The target was dihydroneopterin aldolase from Taibaiella, an enzyme of folate biosynthesis; the modelled chain may be a single domain of it. The binder was an 85-residue minibinder. Every structure and every verdict on binding here was computed, and none has been tested at the bench.

Target sequence: MLTVSLAGVRFHAAIGLYPQEAFLLNEIEMQISVSVESGIDTLPLIDYTRLHSIAAASVSEPAALLETVVQRIVTAINLEYPGSKLSVAVRKLNPPMPGTVAHSEVKWES

Starting design: MKTRFLLKELLDENGDEIRVFLELDEDENKAYAILVIEKDGKPIIIEYEEPADANDPEDVEDAKEIALKFARKIIKQRGIKVIEL

Co-folded model of the target and the binder:
Amino acid sequence: MLTVSLAGVRFHAAIGLYPQEAFLLNEIEMQISVSVESGIDTLPLIDYTRLHSIAAASVSEPAALLETVVQRIVTAINLEYPGSKLSVAVRKLNPPMPGTVAHSEVKWES
Amino acid sequence: MKTRFLLKELLDENGDEIRVFLELDEDENKAYAILVIEKDGKPIIIEYEEPADANDPEDVEDAKEIALKFARKIIKQRGIKVIEL
């Protein structure tokens, strides 16, 4: 099985429910893994530059929920690599919540 | 128990580090060929998983050879020009 992963991908994006989050952007961190069945002699090309572009595009438009960002990534990867196994995690660092919260996270696994 | 061995350390023409690991999972009877490419300070991880008995010296040597073969195939497939460290 071949797996290609990006870790620690970070953006500043307008993601969240509070109106101020459209201007005081949150730091968003992502991890994306794409897996396909393969033998050593028939390795498919999974383009990590394309995975990074999908990640960047997922936060290029505002969203109220992290789930929306995850859905954008999963939908785009499924179109480009149909039949692949996915692991997608999206985090909002230091979210505007009561107390001290290091991050909030939404994770998708197929 | 998982144990990771560094097999090779390379540099591409852009100065990006490429490290080749063999990782043995004794409990799952698996071997992972792992490339870590450090691009702009962010790791890109490309790995190939296969069955292997970590307690069989022939399986371990075969897994090492497969990990080196995997690295060469990925480097060629992606057109990476490699310079030794």

The starting design was modelled with two elements against the target. Its strand 4 ran beside the target's first strand: the backbones of the binder's Ile45, Glu47 and Glu49 hydrogen-bonded with the backbones of target Ser5, Thr3 and Met1. Between them, binder Ile44 packed against target Leu6 and Tyr48, Ile46 against Val4 and Tyr48, and the binder's own Tyr48 against Gly39, Ile40 and Leu43. Helix 1 covered the target loop that follows. There Phe70 packed on Leu2, Ile40 and Leu43, Lys69 and Lys73 formed salt bridges with Asp41, and the side chains of Gln77 and Arg78 hydrogen-bonded to the backbones of Leu43 and Ile46. This design was the first incumbent.

Carrying Ile46Gln and Glu47Asn, neighbours on strand 4, the binder was predicted to form a far weaker interaction with the target than the incumbent did. Ile46 had packed on target Val4 and Tyr48, and Glu47 on Thr3, with a backbone hydrogen bond there too. The model found no dependable placement for the variant, so its new contacts could not be read. A polar amide in a greasy contact is a plausible cause, but the two mutations were not separated. The incumbent stood.

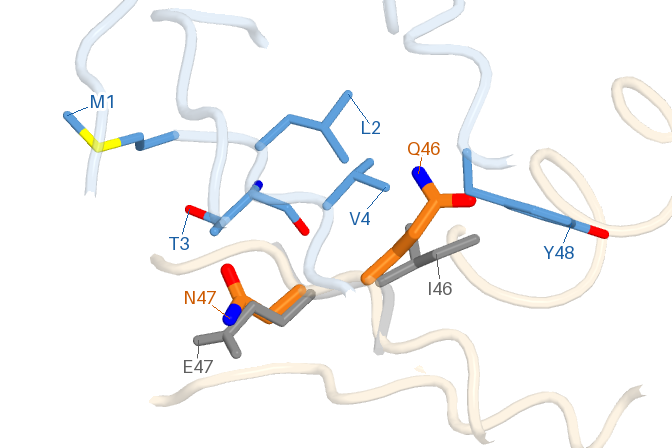
Ile46Gln and Glu47Asn laid onto the earlier design's pose, with old side chains in gray, new ones in orange and target residues, including Thr3, Val4 and Tyr48, in blue. Throughout, dashed lines are the polar contacts of just the one model drawn; the text goes by what most predictions agree on, which may be fewer bonds.

Following Ile44Lys, on the same strand, binding to the target was predicted to be greatly reduced. Ile44 had packed against target Leu6 and Tyr48. With lysine there, the model again settled on no reliable pose. The likely reason is that a charged side chain replaced an oily one facing Leu6. The mutation was dropped.

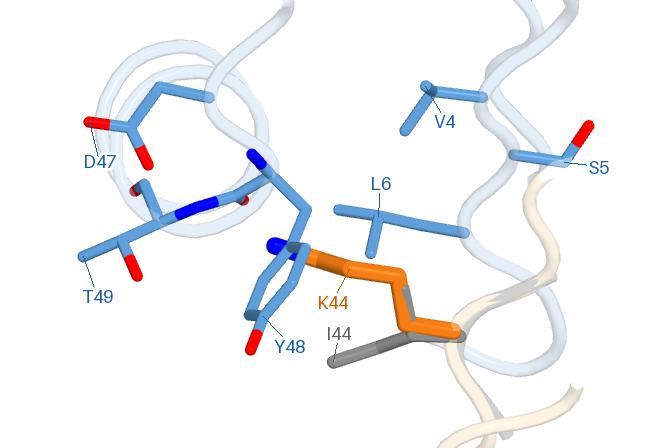
Ile44Lys laid onto the earlier design's pose, near target Leu6 and Tyr48.

The Pro43Asp variant's affinity for the target was estimated to be higher than that of the incumbent. Pro43, on strand 4, had made only marginal contact with target Ser5, Leu6 and Ala7. Asp43 formed a backbone-to-backbone hydrogen bond with Ala7, and the neighbouring Lys42 came to pack on target His52. Proline lacks the backbone N–H that other residues carry, which probably limited pairing at this position. Asp43 was kept, and this variant became the incumbent.

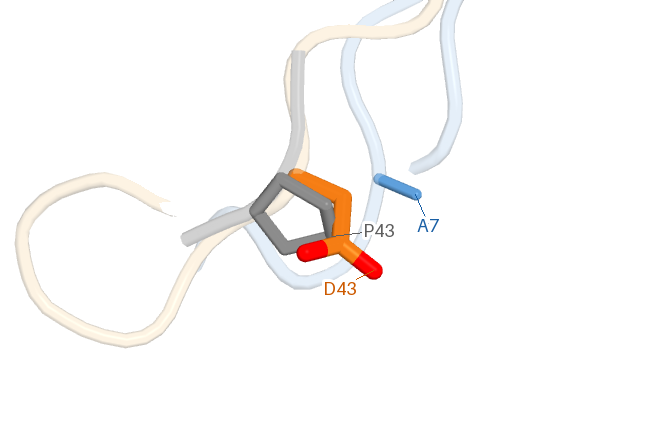
Pro43Asp beside target Ala7.

Carrying Glu47Asn alone, the binder was predicted to form an interaction about as strong as the incumbent's. Asn47 kept the backbone hydrogen bond with target Thr3 but lost the side-chain packing on it, while binder Ile46 gained packing on target Tyr48. The backbone bond seems to have mattered more here than the side chain. The result also shifts suspicion for the earlier pair towards Ile46Gln, though that pair was tried before Asp43 was in place. Glu47 was retained.

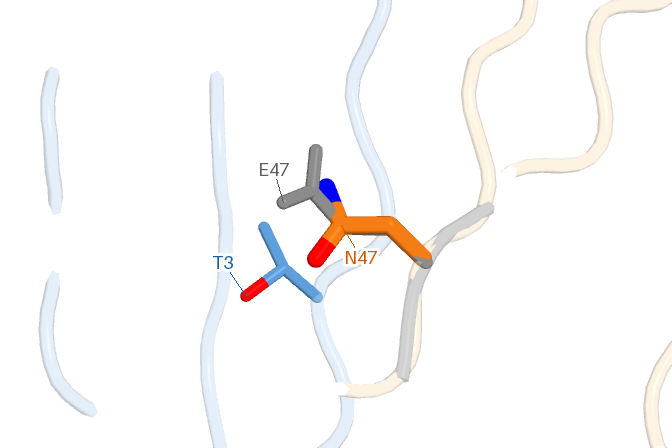
Glu47Asn beside target Thr3.

Following Ile45Gln and Glu47Leu, two more strand 4 mutations, binding to the target was predicted to be severely reduced. In the incumbent both residues made backbone hydrogen bonds, Ile45 with target Ser5 and Glu47 with Thr3, and Glu47 also packed on Thr3. The variant had no pose firm enough to show what replaced them. Neither mutation was tested alone, so the blame cannot be divided. The incumbent was unchanged.

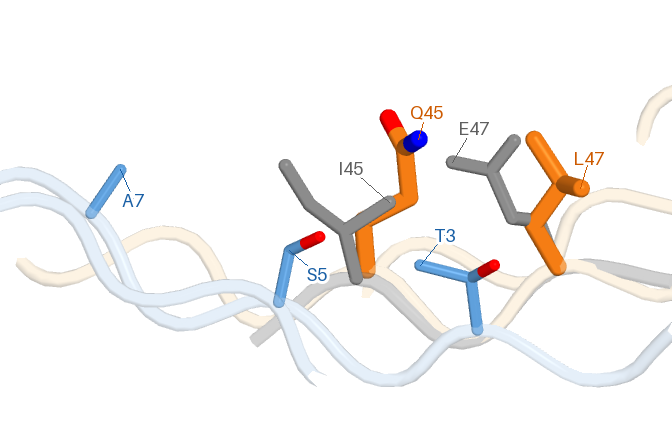
Ile45Gln and Glu47Leu, with target Thr3, Ser5 and Ala7.

The affinity of the variant with Ile44Val on strand 4 and Arg78Glu on helix 1 was estimated to be lower than that of the incumbent. Val44 still packed on target Leu6 and Tyr48. Arg78 had packed on Leu45 and Tyr48 and hydrogen-bonded to the backbone of Ile46; Glu78 kept only the Tyr48 packing and lay close to target Asp47. Elsewhere Lys73 lost its salt bridge with Asp41 and its packing on Ile40, and Gln77 its hydrogen bond to Leu43. Small gains, among them a hydrogen bond from Lys42 to His52, did not offset this. Repulsion between two acids is a likely contributor, but the smaller valine cannot be excluded. Neither mutation was carried forward.

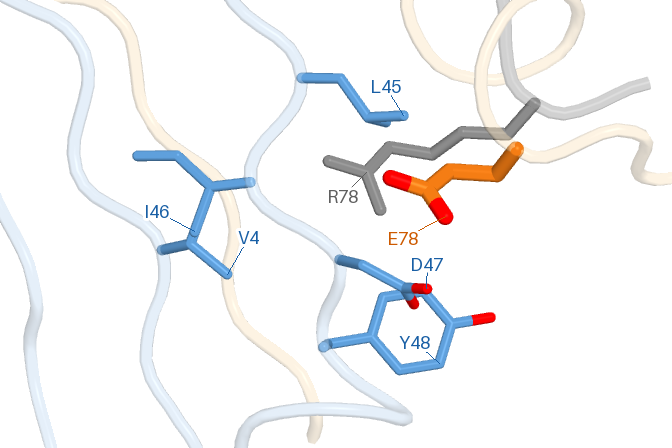
Arg78Glu near target Leu45, Ile46, Asp47 and Tyr48.

Carrying Ile37Tyr on strand 3 and Ile46Phe on strand 4, the binder was predicted to form a stronger interaction with the target than the incumbent did. Ile37 had made no steady contact, and Tyr37 only grazed target Tyr48. Ile46 had packed on Val4 alone; Phe46 packed on both Val4 and Tyr48, while Glu47 lost its packing on Thr3. The larger aromatic surface of Phe46 may explain the gain, but the pair was never split. Both mutations entered the new incumbent.

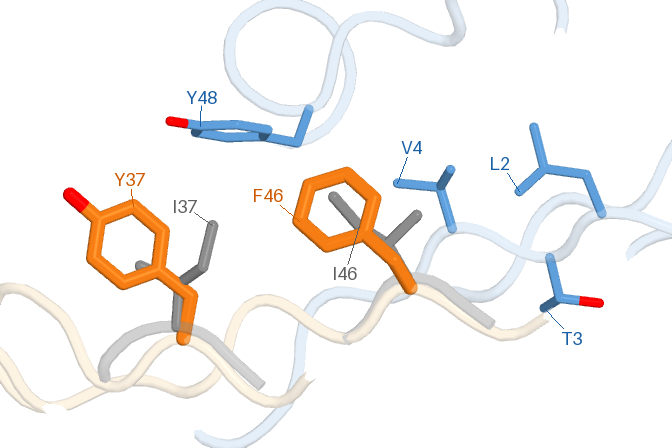
Ile46Phe and Ile37Tyr, with target Leu2, Thr3, Val4 and Tyr48.

Following Phe46Trp, binding to the target was predicted to be reduced. Trp46 packed on the same two target residues, Val4 and Tyr48. Nearby, binder Arg78 gained a salt bridge with target Asp47 but gave up its hydrogen bond to the backbone of Ile46. Tryptophan's extra bulk may have fitted less well, though the contacts do not settle the matter. Phe46 stayed.

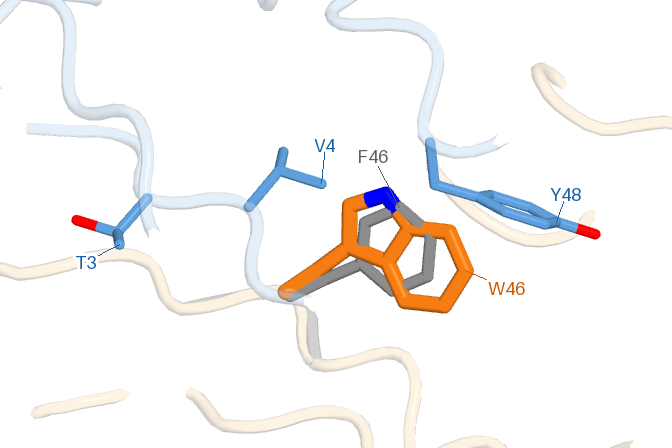
Phe46Trp beside target Thr3, Val4 and Tyr48.

The Lys42Met variant's affinity for the target was estimated to be higher than that of the incumbent. Lys42, near the start of strand 4, had packed on target His52. Met42 kept that contact and added packing on Leu6. An uncharged, oily side chain probably suits Leu6 better than a lysine does. Met42 was carried forward in a new incumbent.

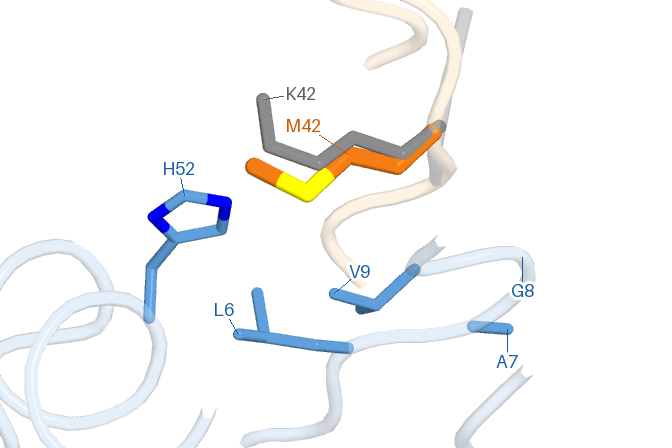
Lys42Met beside target Leu6 and His52, with Ala7, Gly8 and Val9 also drawn.

Carrying Tyr48Phe on strand 4, the binder was predicted to form an interaction that matched the incumbent's. Phe48 packed on target Gly39, Ile40 and Leu43 just as the binder's Tyr48 had, but without the hydroxyl it lost the hydrogen bond to the backbone of Ile40. The aromatic ring appears to do most of the work at this position. The incumbent kept its tyrosine.

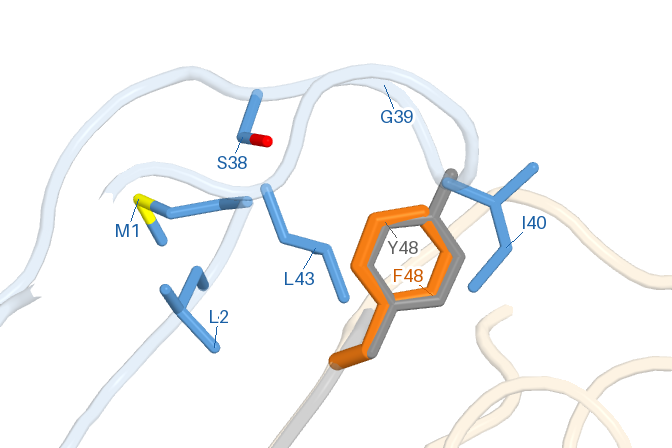
Tyr48Phe over target Gly39, Ile40 and Leu43, with Met1, Leu2 and Ser38 nearby.

Following Gly41Pro, in the loop before strand 4, and Phe46Leu, on the strand itself, binding to the target was predicted to be drastically reduced. Gly41 had only touched the edge of target Gly8, whereas Phe46 had packed on Val4 and Tyr48. No trustworthy pose emerged for the variant. Proline may have stiffened the loop unfavourably, and leucine lacks phenylalanine's aromatic ring; the pairing leaves both explanations open. Gly41 and Phe46 remained.

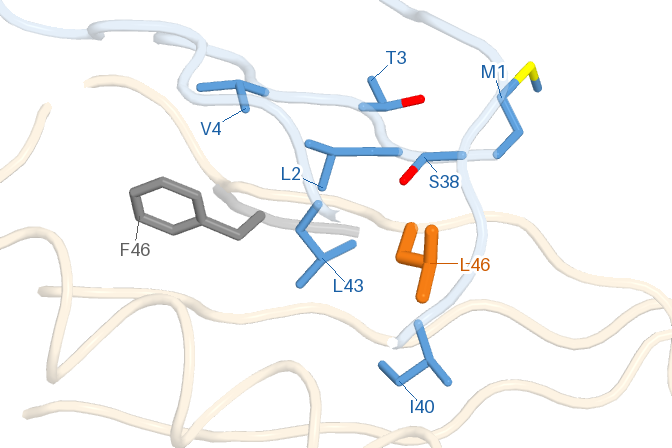
Phe46Leu laid onto the earlier design's pose, near target Val4, with Leu2, Thr3, Ile40 and Leu43 among the residues drawn.

The Ile44Phe variant's affinity for the target was estimated to be lower than that of the incumbent. Phe44 packed on target Leu6 and Tyr48, as Ile44 had, and Met42 even gained packing on Val9. The listed contacts therefore do not explain the loss; the greater size of phenylalanine is one possibility. Ile44 was restored.

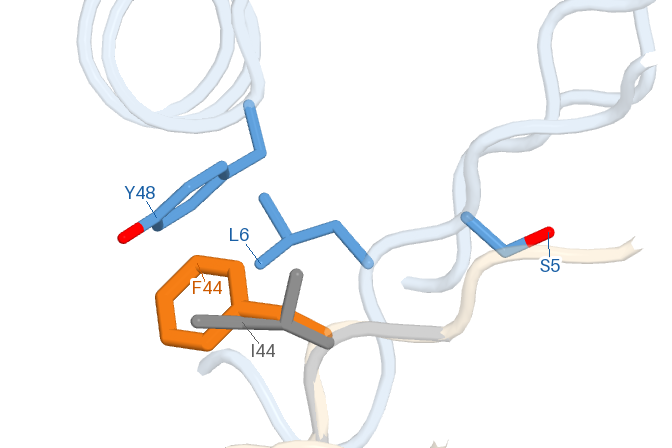
Ile44Phe beside target Ser5, Leu6 and Tyr48.

Carrying Ile74Thr on helix 1, the binder was predicted to form an interaction equivalent to the incumbent's. Both Ile74 and Thr74 made no more than glancing contact with target Leu43. A residue at the fringe of the interface would be expected to have little influence. Ile74 was left in place.

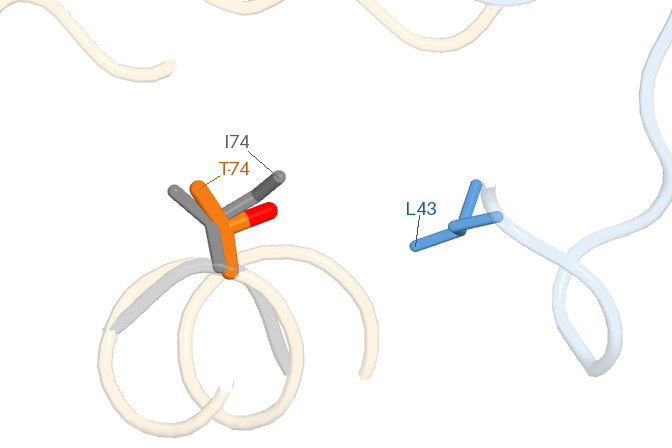
Ile74Thr near target Leu43.

Following Lys69Ile, also on helix 1, binding to the target was predicted to be essentially unaltered. Lys69 had packed on target Ile40 and formed a salt bridge with Asp41; Ile69 lost the bridge and only brushed Ile40. Lys73, which also bridged to Asp41 in the incumbent, may have made Lys69's charge partly redundant. The lysine was retained.

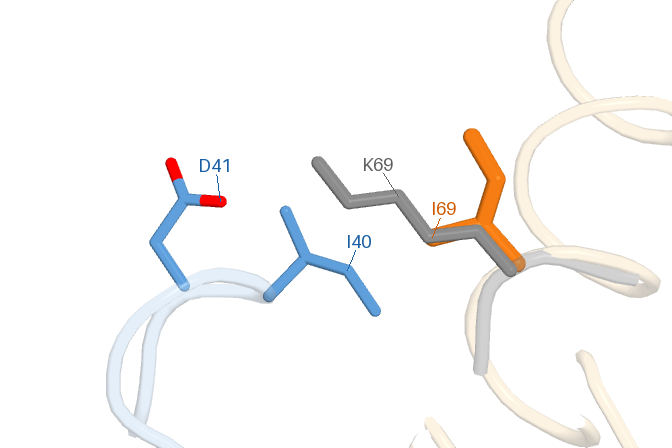
Lys69Ile near target Ile40 and Asp41.

The Glu47Arg variant's affinity for the target was estimated to be lower than that of the incumbent. Arg47 kept the backbone hydrogen bond with target Thr3, so the contacts offer no explanation. Losing the negative charge is not a sufficient one, since neutral Asn47 had been tolerated in an earlier background; arginine's positive charge or length may be at fault. Glu47 stayed.

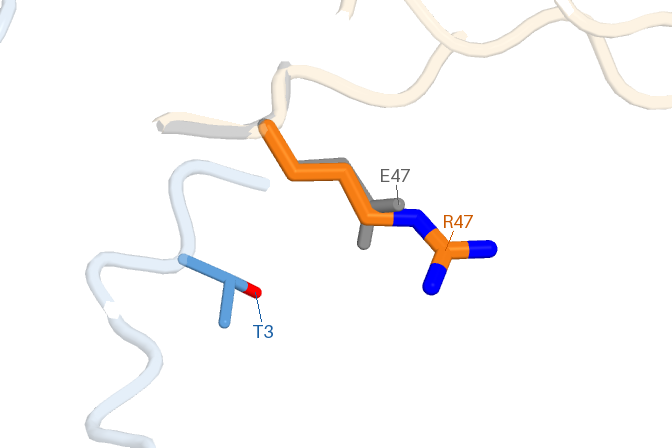
Glu47Arg beside target Thr3.

Carrying Lys69His, the binder was predicted to form an interaction comparable with the incumbent's. His69 still packed on target Ile40 but lost the salt bridge with Asp41, and neighbouring Phe70 lost its packing on Ile40. As with Lys69Ile, losing this bridge cost little in the prediction. The incumbent was not replaced.

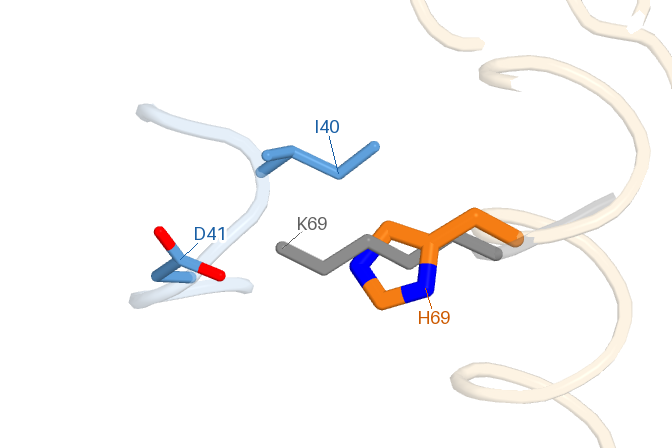
Lys69His near target Ile40 and Asp41.

Following Asp43Ala, binding to the target was predicted to be much the same. Ala43 preserved the backbone hydrogen bond with target Ala7. That fits the idea that this position depends on its backbone rather than on aspartate's charge. Asp43 was kept.

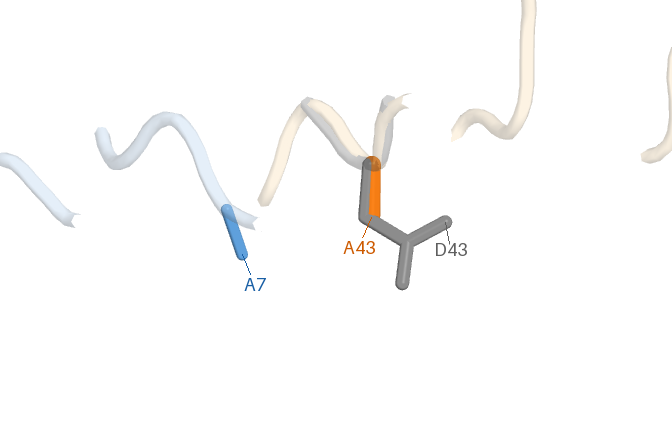
Asp43Ala beside target Ala7.

The Glu47Asp variant's affinity for the target was estimated to be close to that of the incumbent. Asp47 held the same backbone hydrogen bond with target Thr3. The acid was shortened without changing its charge, and the model registered no real difference. Glu47 remained.

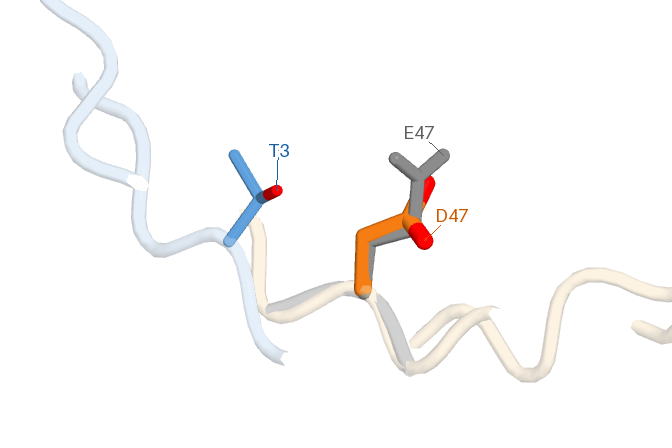
Glu47Asp beside target Thr3.

The best design overall was therefore the incumbent carrying Ile37Tyr, Lys42Met, Pro43Asp and Ile46Phe, predicted to bind far better than the starting design.

Final design: MKTRFLLKELLDENGDEIRVFLELDEDENKAYAILVYEKDGMDIIFEYEEPADANDPEDVEDAKEIALKFARKIIKQRGIKVIEL

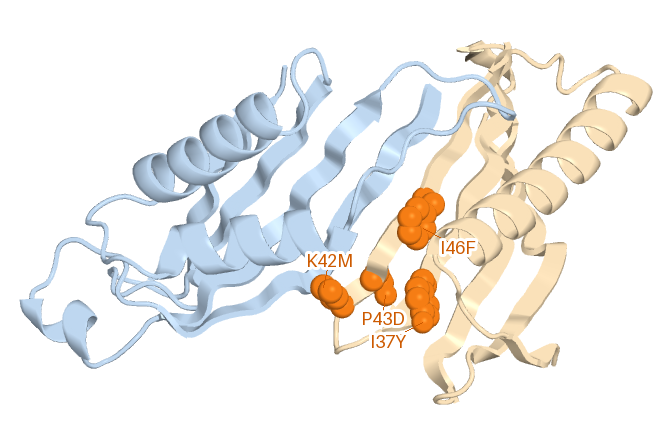
The whole final complex, with the target in pale blue, the binder in pale orange and the side chains that differ from the start as orange spheres.

The predictions favor a binder strand that pairs with target residues 1 to 7 and presents oily side chains between its backbone hydrogen bonds. Position 44 wants a medium-sized aliphatic such as isoleucine, facing Leu6 and Tyr48: lysine was far worse and phenylalanine worse, while valine was tried only alongside Arg78Glu. Position 46 favors phenylalanine against Val4 and Tyr48, although its gain arrived together with Ile37Tyr. Tryptophan was worse there, and glutamine and leucine failed only in company with other mutations. Position 42 does better with methionine than with lysine.

Positions 43 and 47 work mainly through the backbone. At 43, proline is best avoided, while aspartate and alanine did equally well. At 47, glutamate, aspartate and asparagine were all tolerated, but arginine was not favored. Position 48 needs an aromatic ring over Gly39, Ile40 and Leu43, with the hydroxyl optional.

On the helix, Phe70, Lys73 and Gln77 contact the target loop but were never varied. Lys69 can be replaced despite its salt bridge, and position 74 is permissive. An acid at 78, close to Asp47, looks unwise, though that rests on a paired variant.